Editing a minibinder against a Streptomyces SseB-like protein

The target was a type III secretion system (T3SS) SseB-like protein from Streptomyces.

Target sequence: MQTTPQGDPVWTPQDQRLPADLVERVSRVLRHVGLPLAHENDDVGVFLTRGDGQPMNAPEPADHVALSWHTPPALFDAADQEGGGGPTARLMCAVDDAMEATLREVLAAAGLHVAPHPATETLAVWPAPPR

Starting binder sequence: SERLAFLKKKLKRLVAELTYLGKLTEEMREELIKLAEDLMEVAKSEELREAAEELKEIVKKAKPEDFRKVLKVQFKIKKLIKND

Folding the sequences together gives this model.
């Protein structure tokens, strides 16, 4: 009922059953250090997903939040139009790698456990381990 | 190769969009088929070429709600790109 007929996101953090406290904590850290959050396909920034390969109707909530940096769509599209081996692709890949490294460092410094998710190797965060 | 590195990023982006949308849209189907074809073109190993062909065939046949089948193949391809 609350979904519109077309174009609506099906998979908000709540729809993906991400832990609300962890989403809030990650979002606050990112905003505090000036890194943007992406909420839609056209946004630049950090996209929060489940990133563990589970289907929409997964029975269990996630214990983690996965992250990906979204470059501007225009930059990505230009790299693709060049065939993926040109200078725009080099730039886009360099930015993507740099931002992933930055996310690892920033979130670890904020006290989160940062690692590739074992199911997908997508960058993810957990609350710090108790030990 | 630079082209293969870009195709890995493209796969990552499309997988994220699948997760965000929760379904396989027709636009994404077309992009994934093109990605698979590009991967088959640049693959040096038969393992990567076969996985890309598998992705293409799965994506061509998948219903919008079957996006999980697409996600399963992406992990295999990601690993194979790393080794190619």
């Amino acid at each position: 009922m609350q979904t519109t007929p077309q174009g609506d996101p099906v998979w908000t953090p709540q729809d993906q059953r991400l832990p609300a406290d962890l989403v809030e904590r990650v979002s606050r850290v990112l905003r505090h250090v000036g890194l943007p959050l992406a909420h839609e396909n056209d946004d630049v920034g950090v996209f929060l997903t489940r990133g563990d390969g589970q289907p929409m109707n997964a029975p269990e909530p996630a214990d983690h939040v996965a992250l990906s940096w979204h470059t501007p769509p225009a930059l990505f599209d230009a790299a693709d139009q060049e065939g993926g081996g040109g200078p725009t692709a080099r730039l886009m890949c360099a930015v993507d790698d740099a931002m992933e490294a930055t996310l690892r460092e920033v979130l670890a410094a904020a006290g989160l456990h940062v690692a590739p998710h074992p199911a997908t190797e997508t960058l993810a965060v957990w609350p710090a381990p108790p030990r | 190769s630079e082209r293969l590195a870009f195709l890995k990023k493209k796969l990552k982006r499309l997988v994220a969009e699948l997760t965000y949308l929760g379904k396989l849209t027709e636009e994404m189907r077309e992009e994934l088929i093109k990605l698979a074809e590009d991967l088959m073109e640049v693959a040096k190993s038969e393992e990567l070429r076969e996985a890309a062909e598998e992705l293409k065939e799965i994506v061509k046949k998948a219903k919008p709600e079957d996006f999980r089948k697409v996600l399963k193949v992406q992990f295999k391809i990601k690993k194979l790109i790393k080794n190619d």

All structures and binding effects described here were computed, and none was tested by experiment.

Round 1 made the edit p.Leu21Ile in the binder's first helix, where leucine only grazed the target's Val10 and Trp11. With this edit, affinity was predicted to stay put. Isoleucine made no lasting contact, while elsewhere binder Leu71 met target Gly53 and binder Lys10 stopped packing against target Asp80. Exchanging similar hydrophobic side chains at the edge of the interface probably left little to gain or lose. The starting design remained the current lead.

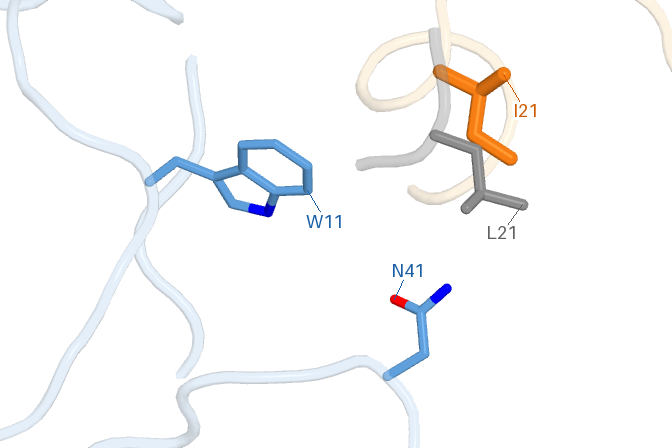
The binder's p.Leu21Ile edit near target Trp11 and Asn41, with the old side chain in gray, the new one in orange and target residues in blue. Throughout, dashed lines are the polar contacts of just the one model drawn; only those that persist from model to model count as bonds in the text.

Round 2 combined p.Phe6Val + p.Phe75His. Phe6, in the first helix, nestled among the target's Phe76, Ala79, Asp80, Gly84, Ala89, Met92 and Cys93. Binder Phe75, in the fourth helix, lay against target Ala119, Thr120 and Glu121. With both edits in place, predicted binding fell sharply, and the pair was discarded. The binder could not be placed reliably, so there were no new contacts to read. Valine is probably too small to fill a phenylalanine's pocket, and histidine is a more polar ring, but the loss could not be divided between them.

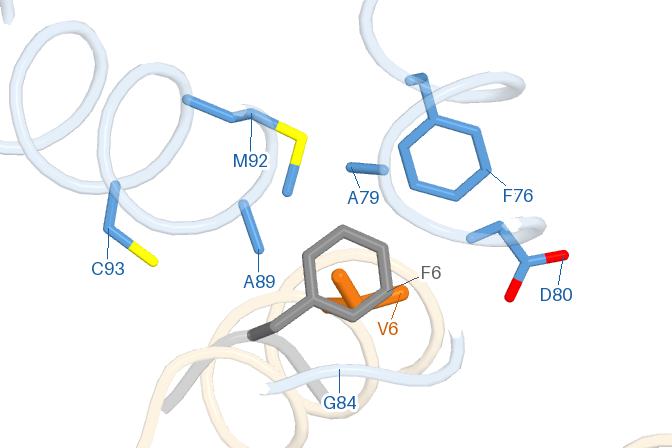
The p.Phe6Val edit beside target Phe76, Ala79, Asp80, Gly84, Ala89, Met92 and Cys93.

Round 3 tried p.Arg68Lys in the fourth helix, where arginine rested on the target's Pro55. The modeled complex stayed about as strong as before. Lysine kept the positive charge but only brushed Pro55, suggesting that close packing there contributed little. The edit was not kept.

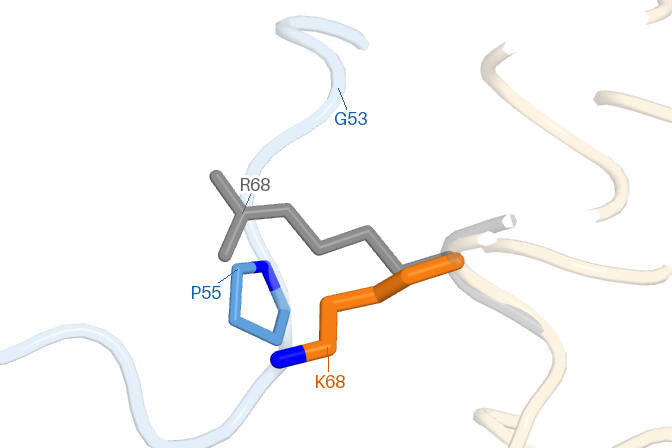
The p.Arg68Lys edit near target Gly53 and Pro55.

Round 4 tested p.Glu17Ile, replacing a first-helix glutamate that leaned against the target's Asn41. The edit was computed to be neutral for binding. Isoleucine packed against the same asparagine, so this contact apparently did not require a charge, and a hydrophobic side chain offered no advantage. The current lead was unchanged.

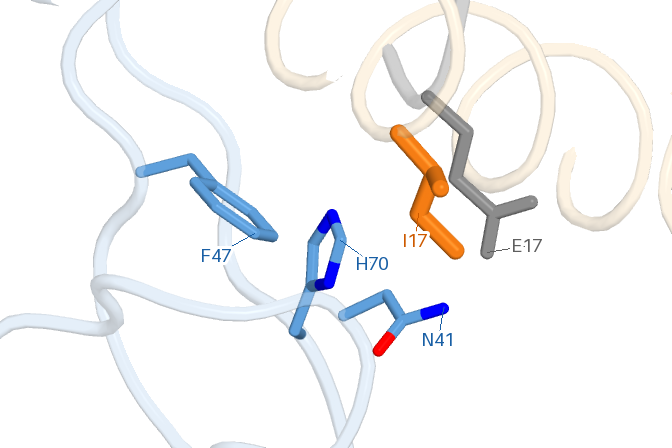
The p.Glu17Ile edit with target Asn41, Phe47 and His70.

Round 5 introduced p.Ala16Phe. This first-helix alanine faced Phe47, Ser68 and His70 on the target's strands but scarcely reached them. Predicted affinity improved over the current lead. The phenylalanine packed against target Phe47, Thr49, Met56 and His70. Nearby, binder Thr19 gained a backbone hydrogen bond with target Met56, and binder Tyr20 bonded to the backbone of target Pro9. A larger hydrophobic side chain likely filled space that alanine had left empty, and this design became the current lead.

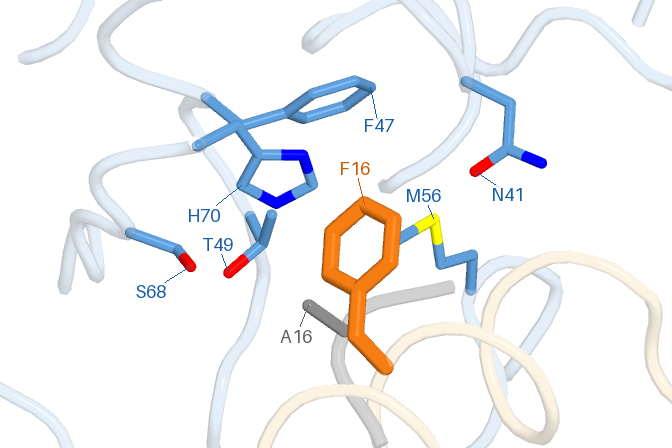
The p.Ala16Phe edit among target Asn41, Phe47, Thr49, Met56, Ser68 and His70.

Round 6 paired p.Phe16Val + p.Arg68Lys, altering the ring just placed against target Phe47, Thr49, Met56 and His70, and the arginine beside target Pro55. For this binder, the predicted association was on par with the current lead. Val16 kept those packing partners except Met56, and Lys68 lay against target Trp11. Binder Arg13 gained contacts with target His70 and Thr71, while binder Lys9 and Lys12 lost their salt bridges to target Asp96. Position 16 may therefore have needed hydrophobic bulk beyond alanine more than an aromatic ring, although the other shifts could have masked a cost. Phe16 and Arg68 stayed.

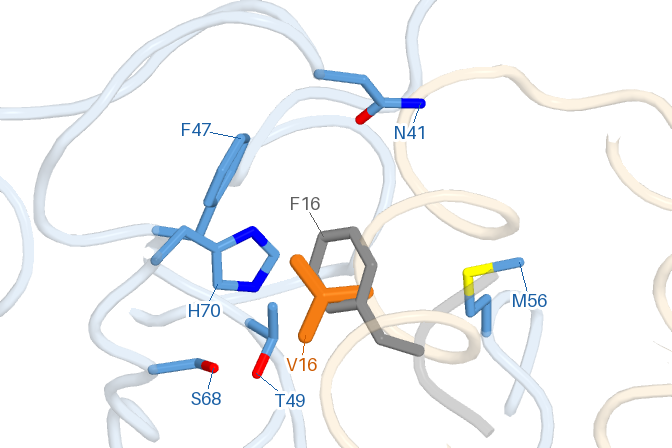
The p.Phe16Val edit among target Asn41, Phe47, Thr49, Met56, Ser68 and His70.

Round 7 made p.Arg13Glu, reversing the charge of a first-helix residue that lay against the target's Phe76. With this edit, affinity was expected to drop steeply. Glutamate still packed on Phe76, but binder Arg3 lost its hold on target Gly83 and Gly84, and binder Phe6 lost touch with target Met92. The target carries Asp77 and Asp80 close to Phe76, so a likely explanation was that the new negative charge was repelled and unsettled the start of the helix. Arg13 was retained.

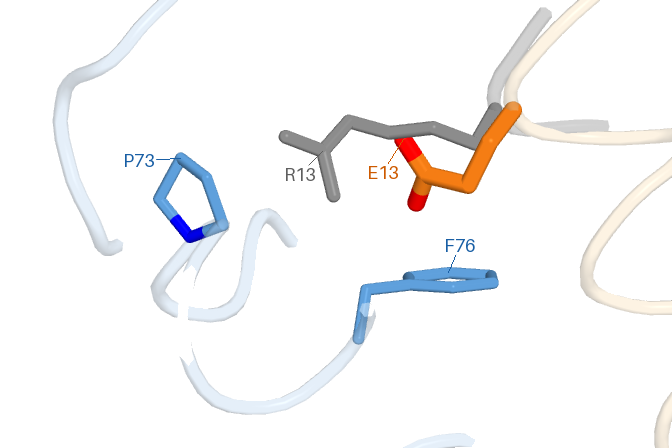
The p.Arg13Glu edit next to target Pro73 and Phe76.

Round 8 tested p.Glu17Gln. In the current lead, this glutamate formed a hydrogen bond with the target's Asn41. With glutamine in place, predicted binding rose, and the edit was carried forward. The hydrogen bond persisted and no new contact appeared, so the contacts alone did not explain the gain. Perhaps glutamine helped by shedding a negative charge near an acidic target while still bonding to Asn41. Isoleucine, tried on the starting design, had also removed the charge but could not offer that bond.

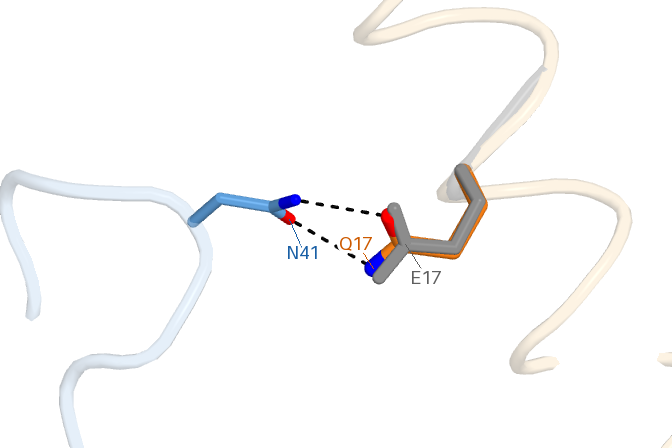
The p.Glu17Gln edit beside target Asn41.

Round 9 combined p.Lys12Asn + p.Arg13Tyr in the first helix. Lys12 formed salt bridges with target Asp96 and Glu100, while Arg13 packed on target Phe76 and now also paired with target Asp77. After these edits, the complex was predicted to hold about as well as before. Asn12 had no stable partner, and Tyr13 kept only the packing on Phe76. Exposed salt bridges often add little, because water competes for the charges. Together with round 7, this suggested that avoiding a negative charge at position 13 mattered more than keeping a positive one. Neither edit was adopted.

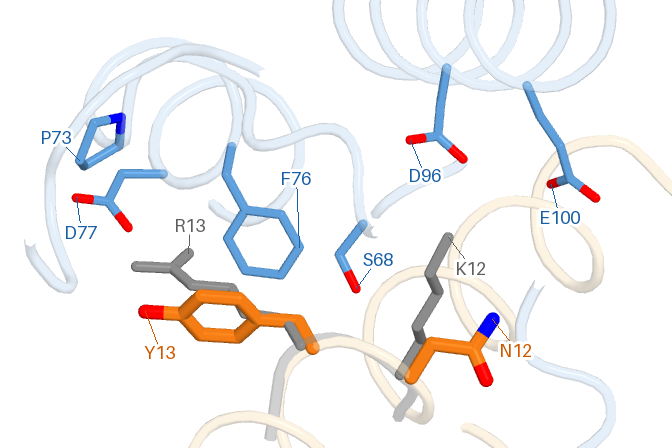
The p.Lys12Asn + p.Arg13Tyr edits with target Ser68, Pro73, Phe76, Asp77, Asp96 and Glu100.

Round 10 brought together p.Thr19Glu + p.Leu21Arg + p.Leu24Ile + p.Lys79Gln. In the first helix, Thr19 packed on target Gln54 and shared a backbone hydrogen bond with target Met56, while Leu21 just skimmed target Pro9. Leu24, in a loop, and Lys79, in the fourth helix, had no regular contact with the target. The combination was predicted to be favorable for binding and became the current lead.

Glu19 kept the backbone bond and added a hydrogen bond to the backbone of target Gly53. Arg21 formed a salt bridge with target Asp8, Gln79 hydrogen-bonded to target Glu121, and Ile24 stayed clear of the interface. Packing also extended, with binder Phe16 reaching target Ser68, binder Leu71 reaching target Gly53 and binder Phe75 regaining target Ala119. Long polar side chains plausibly found partners around the rim, but no single edit could be credited.

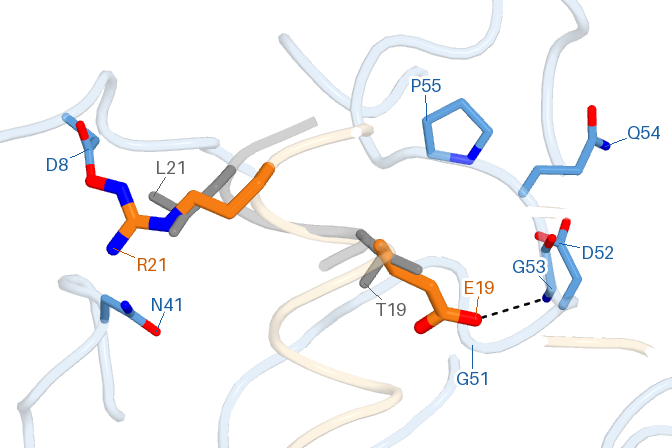
The p.Thr19Glu + p.Leu21Arg edits with target Asp8, Asn41 and the loop from Gly51 to Pro55.

Round 11 tried p.Ala51Arg in the third helix, where alanine made no sustained contact with the target. Predicted affinity showed no departure from the current lead. Arginine found no partner either, and its charge was presumably too distant to matter. The edit was set aside.

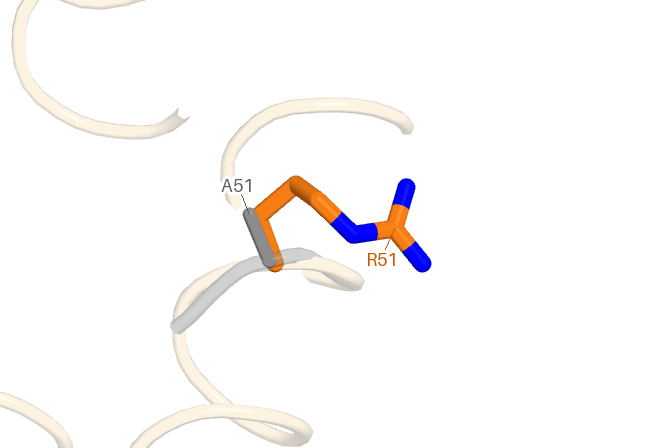
The p.Ala51Arg edit, with no target residue close enough to be drawn.

Round 12 tested p.Glu19Met. The glutamate hydrogen-bonded to the backbone of target Gly53, and its own backbone paired with that of target Met56. For the methionine variant, the modeled association matched that of the current lead. Met19 kept the backbone pairing and packed on target Gly53 and Gln54, although the extra packing that binder Phe16, Leu71 and Phe75 had gained in round 10 disappeared. The position seemed to accept either a polar or a hydrophobic side chain, and the glutamate's hydrogen bond looked replaceable. Glu19 remained.

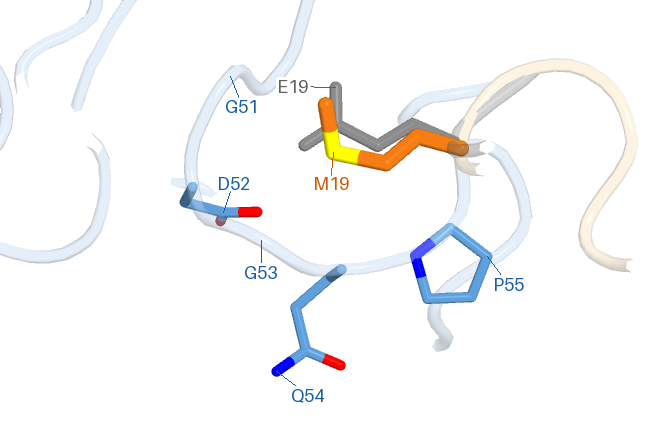
The p.Glu19Met edit alongside the target loop from Gly51 to Pro55.

Round 13 made p.Arg68Leu, at an arginine that by then only lightly touched target Gln54 and Pro55. With this edit, affinity was expected to remain about the same. Leucine made only a glancing contact with target Gly53. Since arginine, lysine and leucine all fared alike, the position probably bore little of the interface. The current lead stood.

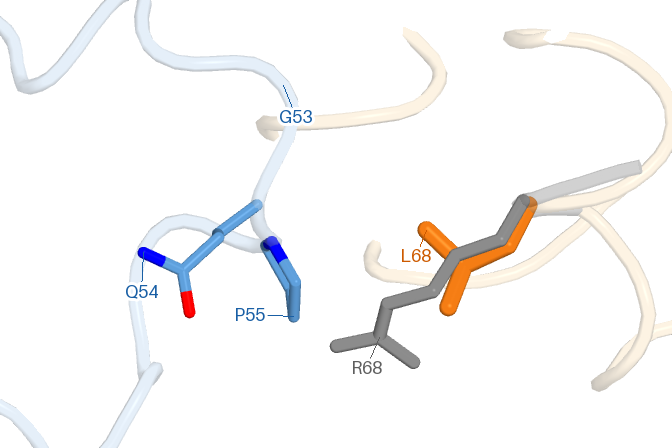
The p.Arg68Leu edit near target Gly53, Gln54 and Pro55.

Round 14 paired p.Val15Glu + p.Asp84Glu, one in the first helix and the other at the binder's C-terminus. Neither original residue had a persistent contact with the target. With both in place, computed binding rose, and this design became the current lead. Neither glutamate engaged the target, so the contacts gave no explanation. Glutamate suits a helix better than valine does and might have steadied the binder, but that was conjecture, and the edits were not tested apart.

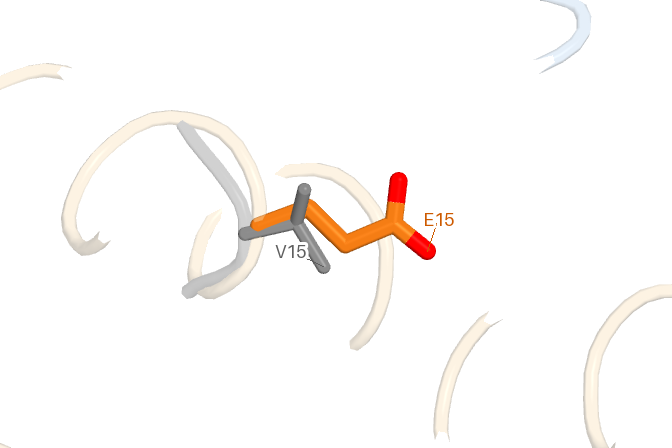
The p.Val15Glu edit, with no target residue near enough to be shown.

Round 15 combined p.Arg13Met + p.Gln17Tyr + p.Tyr20Leu + p.Phe75Ser. Arg13 lay on target Phe76, Gln17 hydrogen-bonded to target Asn41, and Phe75 covered target Ala119 and Thr120. Tyr20, in the first helix, packed against target Pro9, Trp11, Asn41, Phe47 and Met56, and hydrogen-bonded to the Pro9 backbone and, through its own backbone, to Trp11. Owing to these edits, the modeled complex weakened greatly, and the set was dropped.

Met13 still packed on Phe76, but Tyr17 lost the Asn41 bond and only grazed target His70. Leu20 retained just its contacts with Trp11 and Met56, and Ser75 hardly reached Ala119. Removing aromatic rings from separate patches while giving up hydrogen bonds was a plausible cause, though the share of each edit was unknown.

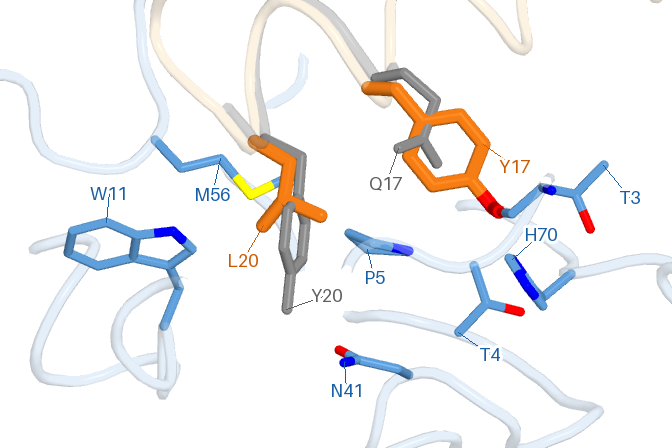
The p.Gln17Tyr + p.Tyr20Leu edits with target Thr3, Thr4, Pro5, Trp11, Asn41, Met56 and His70.

Round 16 tried p.Lys76Glu, at a fourth-helix lysine with no consistent target contact. The edit was predicted to be neutral for binding and was not kept. Glutamate likewise had no partner. Unlike the charge reversal at binder position 13, this one lay away from the target's surface, which probably explained why it was tolerated.

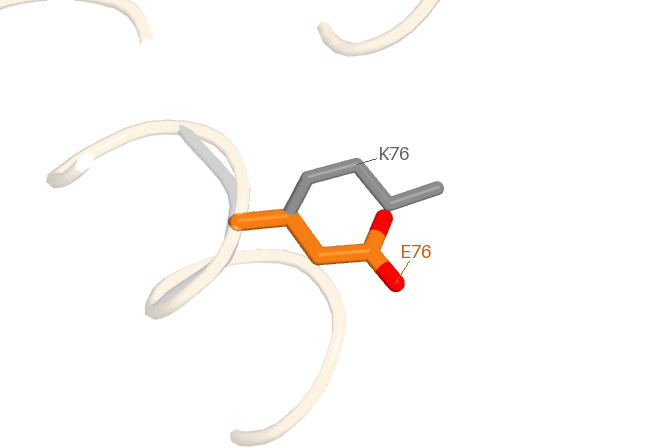
The p.Lys76Glu edit, with no target residue close enough to appear.

The best design overall was the one from round 14, carrying p.Val15Glu + p.Ala16Phe + p.Glu17Gln + p.Thr19Glu + p.Leu21Arg + p.Leu24Ile + p.Lys79Gln + p.Asp84Glu. It was predicted to bind far better than the starting design, and its interface was modeled with confidence.

Final binder sequence: SERLAFLKKKLKRLEFQLEYRGKITEEMREELIKLAEDLMEVAKSEELREAAEELKEIVKKAKPEDFRKVLKVQFKIKQLIKNE

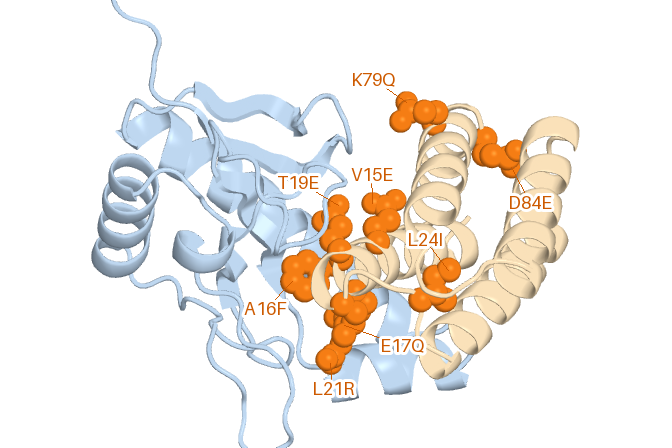
The whole final complex, with the target in pale blue, the binder in pale orange and the side chains that differ from the start as orange spheres.

The predictions favored a binder whose first helix laid hydrophobic side chains into the target. Phe6 occupied the pocket around target Phe76, Met92 and Cys93, position 16 did better with more bulk than alanine against target Phe47, Thr49 and His70, and Tyr20 combined packing and hydrogen bonds around target Pro9 and Trp11. From the fourth helix, Phe75 covered target Ala119 and Thr120. The case for keeping rings at binder positions 6, 20 and 75 rested on their contacts and on combined edits, so their individual importance remained uncertain.

Around that core, the predictions favored a neutral hydrogen-bonding side chain at binder position 17 for target Asn41, and arginine or tyrosine at 13 against target Phe76. Binder Lys9 and Lys10 complemented target Asp96, Asp97 and Asp80, while Arg21 and Gln79, adopted as part of a group, reached target Asp8 and Glu121. Binder positions 19, 51, 68 and 76 tolerated quite different chemistry. What the predictions most clearly argued against was a negative charge at binder position 13, beside the target's aspartates, and replacing several of the binder's interface aromatics with smaller side chains at once.